Fitting a minibinder to the surface of KdsD

The surface we are looking at belongs to KdsD, an arabinose 5-phosphate isomerase from Alphaproteobacteria. It is built from helices and loops, with a stretch of leucines and valines, several arginines and some acidic side chains. A 77-residue minibinder covers it, mainly with its first and fourth helices.

Here is the target sequence: MTITAILRGKGHDIVAAAPDDPVRKAVALLAEHRIGAVPVVEGGDVLGVFSERDLVYCLRAGDTDVLDRPVRDVMTAPAVTVSPADPVMGALSLMTRRRIRHLPVLENGRMIGLVSIGDLVKYRIERVEADAAAMRDYIQQA

And here is the starting binder: HLSPDEAFSRFFERMREARAIFARLLLEVLEGSVSPREAARRLARLMETYRDPMQWPDYRELLAQLREYLEAQIAAE

Structure prediction before any mutation:
């Protein structure tokens, strides 16, 4: 029950922004991929996380030119990260304590994915249902 | 009626839909390509259509903050 299992279930598509990408591009990525956050990555290093939350803060602060600014200027940094070997329950605890909804996954300093609290919850429920179905199938064969 | 598996999958699919709509609305508000009144109507429709994402407190907070911003813009007209 580790982060590795979550990444395998999500597939290998990594959606990320570069720090000098305009915020407009990062928002388009959120909409296109139907996600709430993207990691900001440079040279394999995770610099931060950009989310819809950052946009709302900018809007309420009166920053109407935000869409043309580099994403590094508005992202949440530094990023809180996890490793593939970390337990799912540990990641959920970390997200709750730090009030974080997304965690970049690093292996040997390199980002290999991003997990959300929804991903962790979905995986746990699907795992419970798969175990129940396997038990029913075994009983029916007997 | 949906099985628990189907209800759970539909809940998360609806959350992804709501996120995409919210991101596009934010973009249009920031660009000024939608009036505050029209944005507020779209936000209200989003909140009514996707009420079930209540387990996401940050999402609900973001919706409320955008609503407050739009109400202030409308009042300033």
């Amino acid at each position: 029950m580790t982060i590795t299992a979550i990444l395998r279930g999500k597939g290998h598509d990594i959606v990320a922004a570069a720090p000098d990408d305009p915020v407009r591009k990062a928002v388009a990525l959120l909409a296109e991929h139907r996600i709430g956050a993207v990691p900001v990555v440079e040279g394999g290093d995770v610099l931060g996380v950009f989310s819809e939350r950052d946009l709302v803060y900018c809007l309420r602060a009166g920053d109407t030119d935000v869409l043309d600014r580099p994403v590094r200027d508005v992202m949440t940094a530094p990023a809180v990260t996890v490793s593939p070997a970390d337990p799912v329950m540990g990641a959920l605890s970390l997200m709750t304590r730090r009030r974080i909804r997304h965690l970049p996954v690093l292996e040997n300093g390199r980002m290999i994915g991003l997990v959300s609290i929804g991903d962790l919850v979905k995986y746990r429920i699907e795992r419970v249902e798969a175990d129940a179905a396997a038990m029913r199938d075994y009983i029916q064969q007997a | 009626h949906l099985s628990p598996d189907e209800a759970f999958s539909r809940f998360f699919e609806r959350m992804r839909e709501a996120r995409a709509i919210f991101a596009r609305l934010l973009l249009e508000v920031l660009e000024g390509s939608v009036s505050p009144r029209e944005a507020a109507r779209r936000l209200a429709r989003l909140m009514e259509t996707y009420r079930d994402p209540m387990q996401w407190p940050d999402y609900r907070e973001l919706l409320a903050q955008l609503r407050e911003y739009l109400e202030a813009q409308i009042a300033a007209e």

Every structure and outcome you will meet is computed, and none is measured in an assay. Each design is made from the best one so far, the incumbent, and compared with it. Mutated positions always belong to the binder.

We begin with L to K at position 30, in the first helix. Versus the incumbent, this is probably a far weaker binder. The leucine rests against the target's L59, V66 and L67, whereas with lysine the binder cannot be placed reliably at all. A likely reason is the cost of pushing a charge into a hydrophobic patch. The leucine stays.

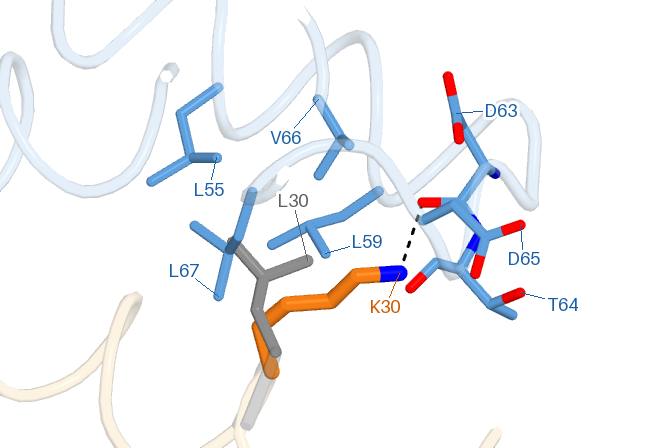
L to K at position 30, with the old side chain in gray, the new one in orange, and target residues including L59, V66 and L67 in blue. The close-ups each come from a single predicted structure, whose polar contacts are dashed; the discussion ignores those that don't recur across predictions.

Next, A to I at position 20 is predicted to leave us with a poorer binder. Both side chains lie against the target's R34. Farther away, binder F12 picks up target K122, and binder Q65 trades target R60 for Y57. Perhaps the branched isoleucine is too bulky here and nudges the helices. We keep alanine.

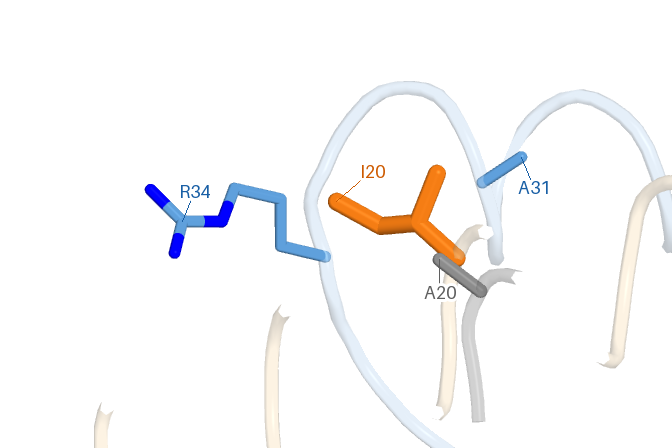
A to I at position 20, beside the target's A31 and R34.

If we apply L to F at position 27, binding is expected to stay flat. Leucine touches the target's L67, and the phenylalanine ring reaches R24 and V27 as well, while binder Y59 gains a hydrogen bond to target E52. There seems to be room for a ring, but the extra contact brings no clear benefit, and the incumbent stands.

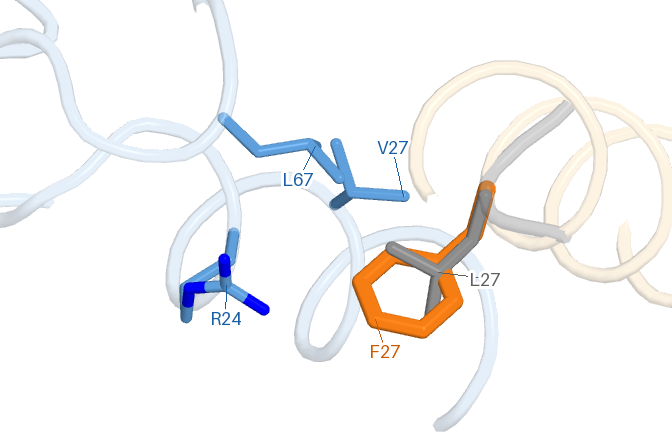
L to F at position 27, with the target's R24, V27 and L67.

For A to D at position 20, predicted affinity is far lower. You might expect aspartate to pair with the target's R34, which the alanine touches, but no trustworthy arrangement of the complex emerges. Taken with the isoleucine result, this suggests a close-fitting spot that suits a small, uncharged residue. Alanine stays.

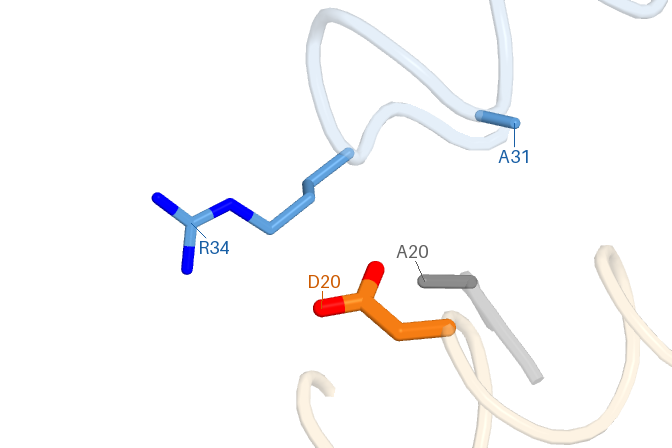
A to D at position 20, near the target's A31 and R34.

Now take R to H at position 19, also in the first helix. This is probably a far stronger binder than the incumbent. Arginine touches the target's G36 and forms a salt bridge with E52, but it also brings a positive charge close to the target's R101. Histidine nestles against target I35, G36 and E52, and hydrogen bonds to that glutamate. A compact, mostly neutral side chain plausibly fits this loop better and avoids the repulsion. This design becomes the incumbent.

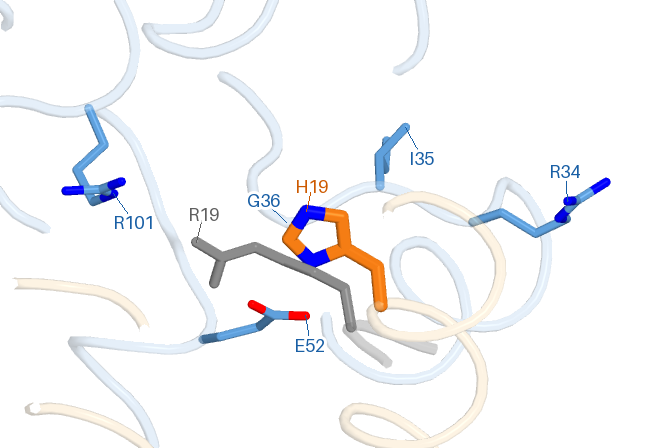
R to H at position 19, among the target's I35, G36, E52 and R101.

S to T at position 33 is predicted to leave binding essentially unchanged. Neither residue makes lasting contact with the target from this binder loop. Elsewhere, binder W56 and D58 lose interactions with target R101, and binder D5 is no longer close to target E129, with little apparent net effect. We keep serine.

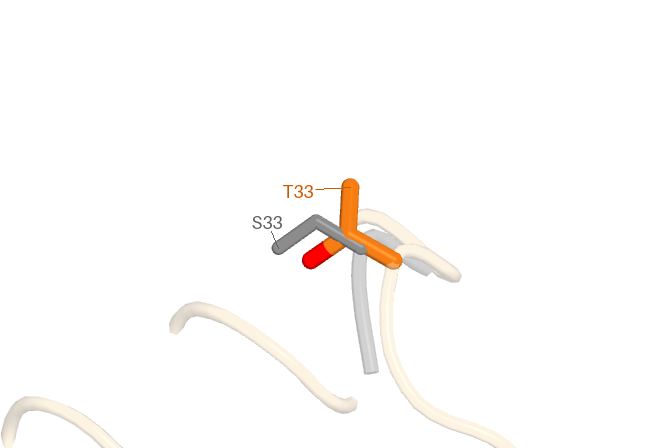
S to T at position 33, with no target residue near enough to draw.

If we make L to A at position 30, modelled binding goes up. Leucine reaches the target's L59, V66 and L67, while alanine keeps only L67, and binder V29 also lets go of target L59. Those losses do not explain the gain. With lysine in mind, we might infer that this position prefers a nonpolar residue but has no need for bulk. Alanine is carried forward alongside H19.

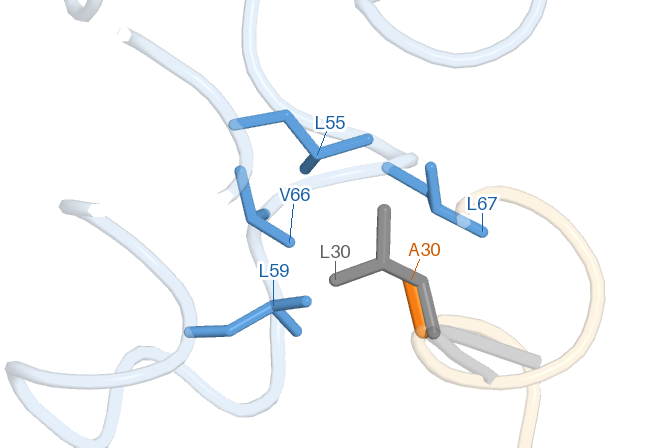
L to A at position 30, facing the target's L55, L59, V66 and L67.

For D to E at position 5, near the start of the first helix, computed affinity is similar. In the incumbent the aspartate has no consistent partner, and the longer glutamate comes near the like charge of the target's E126. Neither acid appears to offer much to this acidic stretch, and the mutation is set aside.

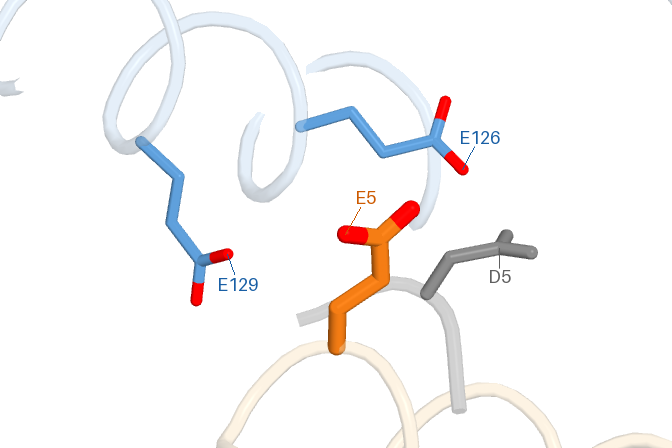
D to E at position 5, with the old binder laid onto the new pose near the target's E126 and E129.

Here is a pair, F to Q at position 12 and W to D at position 56. Together they probably give the stronger binder. On the first helix, F12 has no persistent contact in the incumbent, and glutamine just grazes the target's D119. In a binder loop, W56 leans on target V121, whereas aspartate forms a salt bridge with target R101. Pairing with that arginine could help, as could replacing an idle hydrophobic ring, but we cannot divide the credit. Both mutations enter the incumbent.

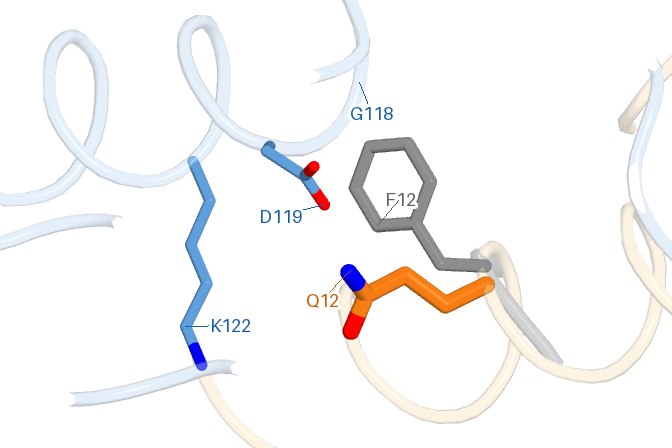
F to Q at position 12, with the target's G118, D119 and K122.

R to W at position 16, together with L to I at position 27, is predicted to leave a much poorer binder. Binder R16 lies along target R34 despite their shared charge. Tryptophan hardly reaches that arginine, and binder E13 loses its salt bridge to it. Meanwhile, position 27 swaps target L67 for V27. Disruption around R34 is a plausible cause, though either mutation could be responsible. Neither is kept.

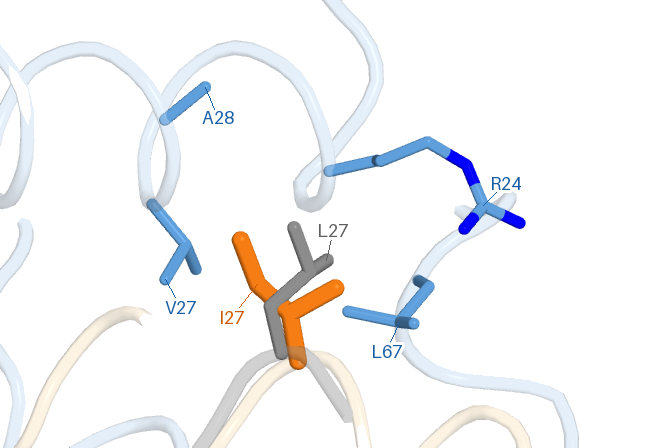
L to I at position 27, beside the target's R24, V27, A28 and L67.

If we apply Y to E at position 69, in the fourth helix, binding is expected to hold level. Tyrosine contacts the target's L59 and R60, and glutamate retains only R60. Elsewhere, binder P4 and A7 settle against target E126, while binder D56 loses its salt bridge to target R101. These changes may offset one another. The incumbent keeps its tyrosine.

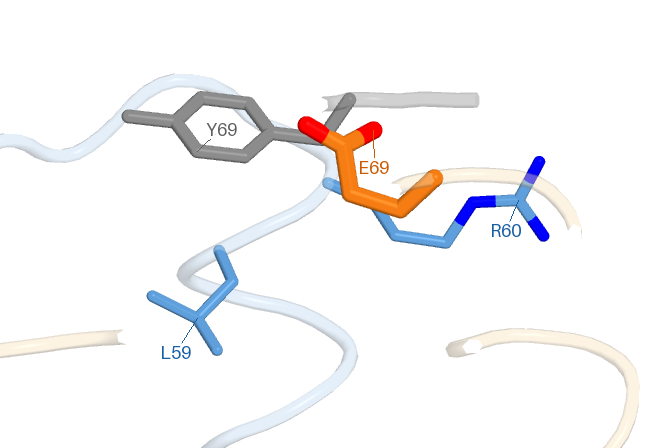
Y to E at position 69, next to the target's L59 and R60.

For A to I at position 23, back in the first helix, predicted affinity is lower. Alanine sits against the target's L30 and A31. Isoleucine adds target E52, and binder E61 gains a salt bridge with target R99, but binder H19 comes away from target I35 and G36. The larger side chain may prop the helix off that loop, so this again looks like a close fit. We retain alanine.

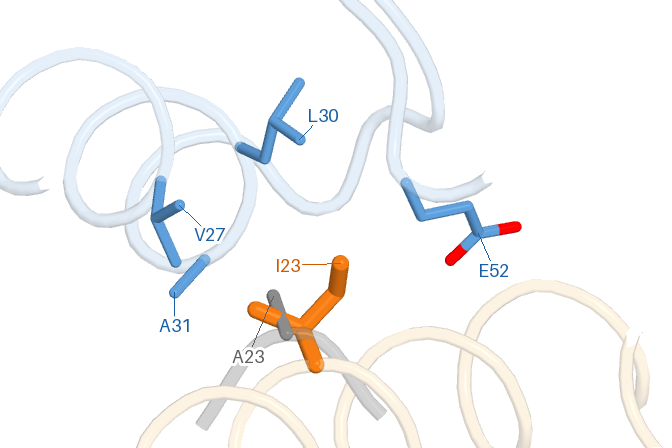
A to I at position 23, among the target's V27, L30, A31 and E52.

Consider E to W at position 31, toward the end of the same helix. This is probably a much weaker binder than the incumbent. Glutamate forms a salt bridge with the target's R24 and touches L67. Tryptophan touches both but cannot pair with the charge. That points to the salt bridge as something hydrophobic bulk cannot replace, and glutamate stays.

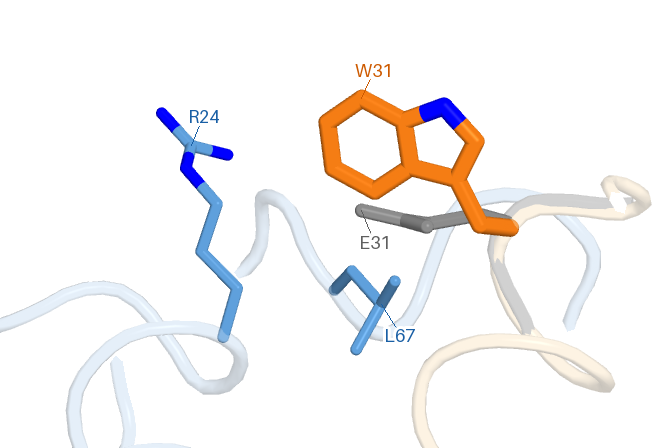
E to W at position 31, with the target's R24 and L67.

H to V at position 19 is predicted to leave an equally good binder. Valine keeps the contact with target I35 but gives up G36 and E52. However, target E52 gains a backbone hydrogen bond involving binder A23 and a hydrogen bond from binder Y59, while binder D58 forms a salt bridge with target R53. These may compensate, suggesting that histidine's own hydrogen bond is dispensable. With no clear gain, histidine remains.

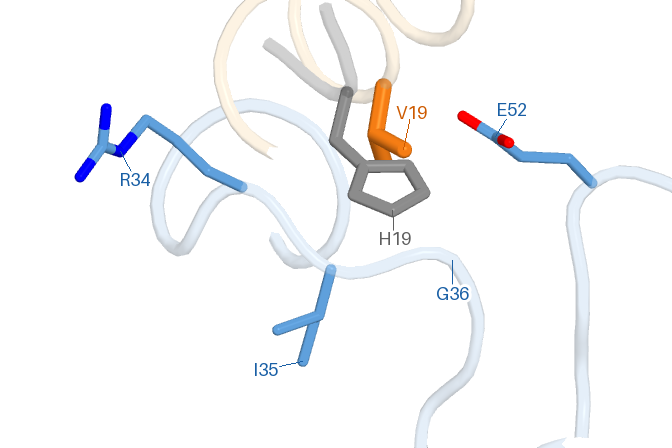
H to V at position 19, beside the target's R34, I35, G36 and E52.

If we instead make H to K at position 19, computed binding goes down. Lysine lies against the target's R34 and I35, without histidine's hold on G36 and E52. The whole binder shifts, gaining some contacts elsewhere but losing the salt bridge from its D56 to target R101. As with arginine, a long positive side chain seems ill suited here. The incumbent stands.

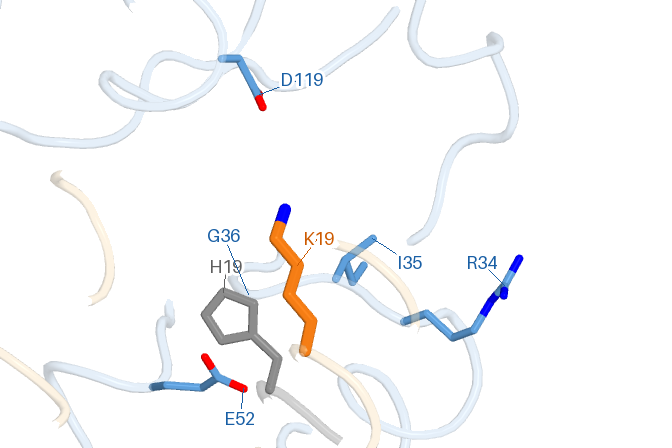
H to K at position 19, with the target's R34, I35, G36, E52 and D119.

For H to E at position 19, modelled affinity is also lower. Glutamate only brushes the target's I35, G36 and E52, and the hydrogen bond is gone. An acid beside target E52 may be repelled, so the position appears to disfavor either charge. We keep histidine.

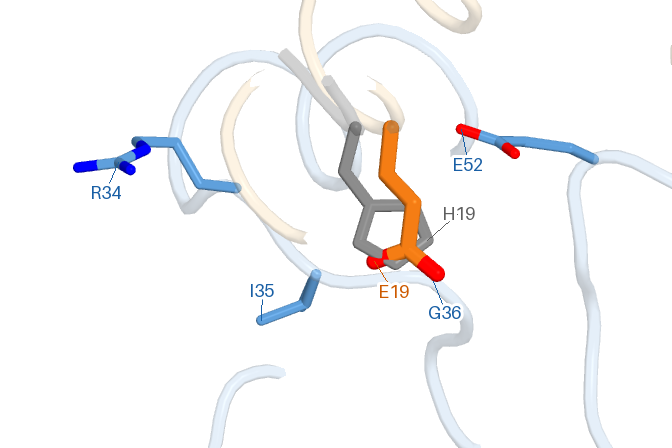
H to E at position 19, near the target's R34, I35, G36 and E52.

Now combine H to E at position 19 with L to V at position 62. Versus the incumbent, this is probably a far weaker binder. The binder moves, and its E19 pairs with target R101 in place of histidine's contacts. On the fourth helix, L62 sits against target E52, R53 and V56, whereas valine finds no stable partner. Binder R16 also parts from target R34. The drop is larger than with glutamate alone, which suggests that leucine's reach matters, at least in this background. Neither mutation is adopted.

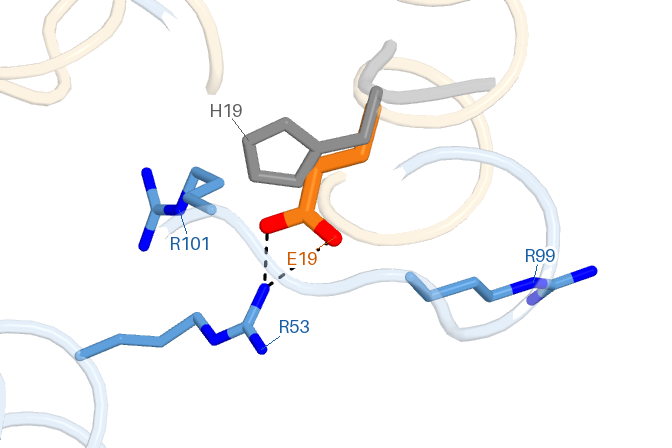
H to E at position 19, with the old binder laid onto the new pose and the target's R53, R99 and R101 drawn.

The best design overall therefore carries R to H at position 19, L to A at position 30, F to Q at position 12 and W to D at position 56. It is predicted to bind far better than the start, and its interface is modelled with confidence.

Here is its sequence: HLSPDEAFSRFQERMREAHAIFARLLLEVAEGSVSPREAARRLARLMETYRDPMQDPDYRELLAQLREYLEAQIAAE

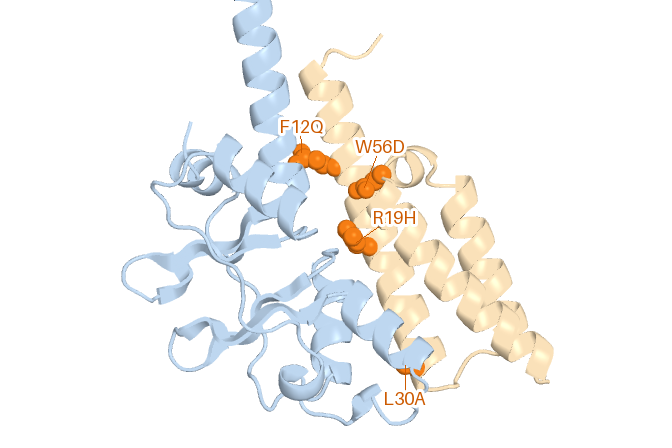
The whole final complex, with the target in pale blue, the binder in pale orange, and side chains that differ from the start as orange spheres.

So what does this target want? The predictions favor a hydrophobic center, with binder F22, L26 and L62 gathered around target V56 and E52, and leucine or phenylalanine at position 27 against target L67. They favor alanine at binder positions 20, 23 and 30, and a compact, largely neutral residue at position 19, either histidine or valine.

Around that center, they favor acids facing the target's arginines. The clearest case is binder E31 with target R24. Binder E13 with target R34, binder D56 and D58 with target R101, and binder E68 with target R60 follow the same pattern, though none is tested alone. What the predictions advise against is charge at position 19, aspartate at 20, lysine at 30, extra bulk at 20 or 23, trading the acid at 31 for a large ring, and probably shortening the leucine at 62.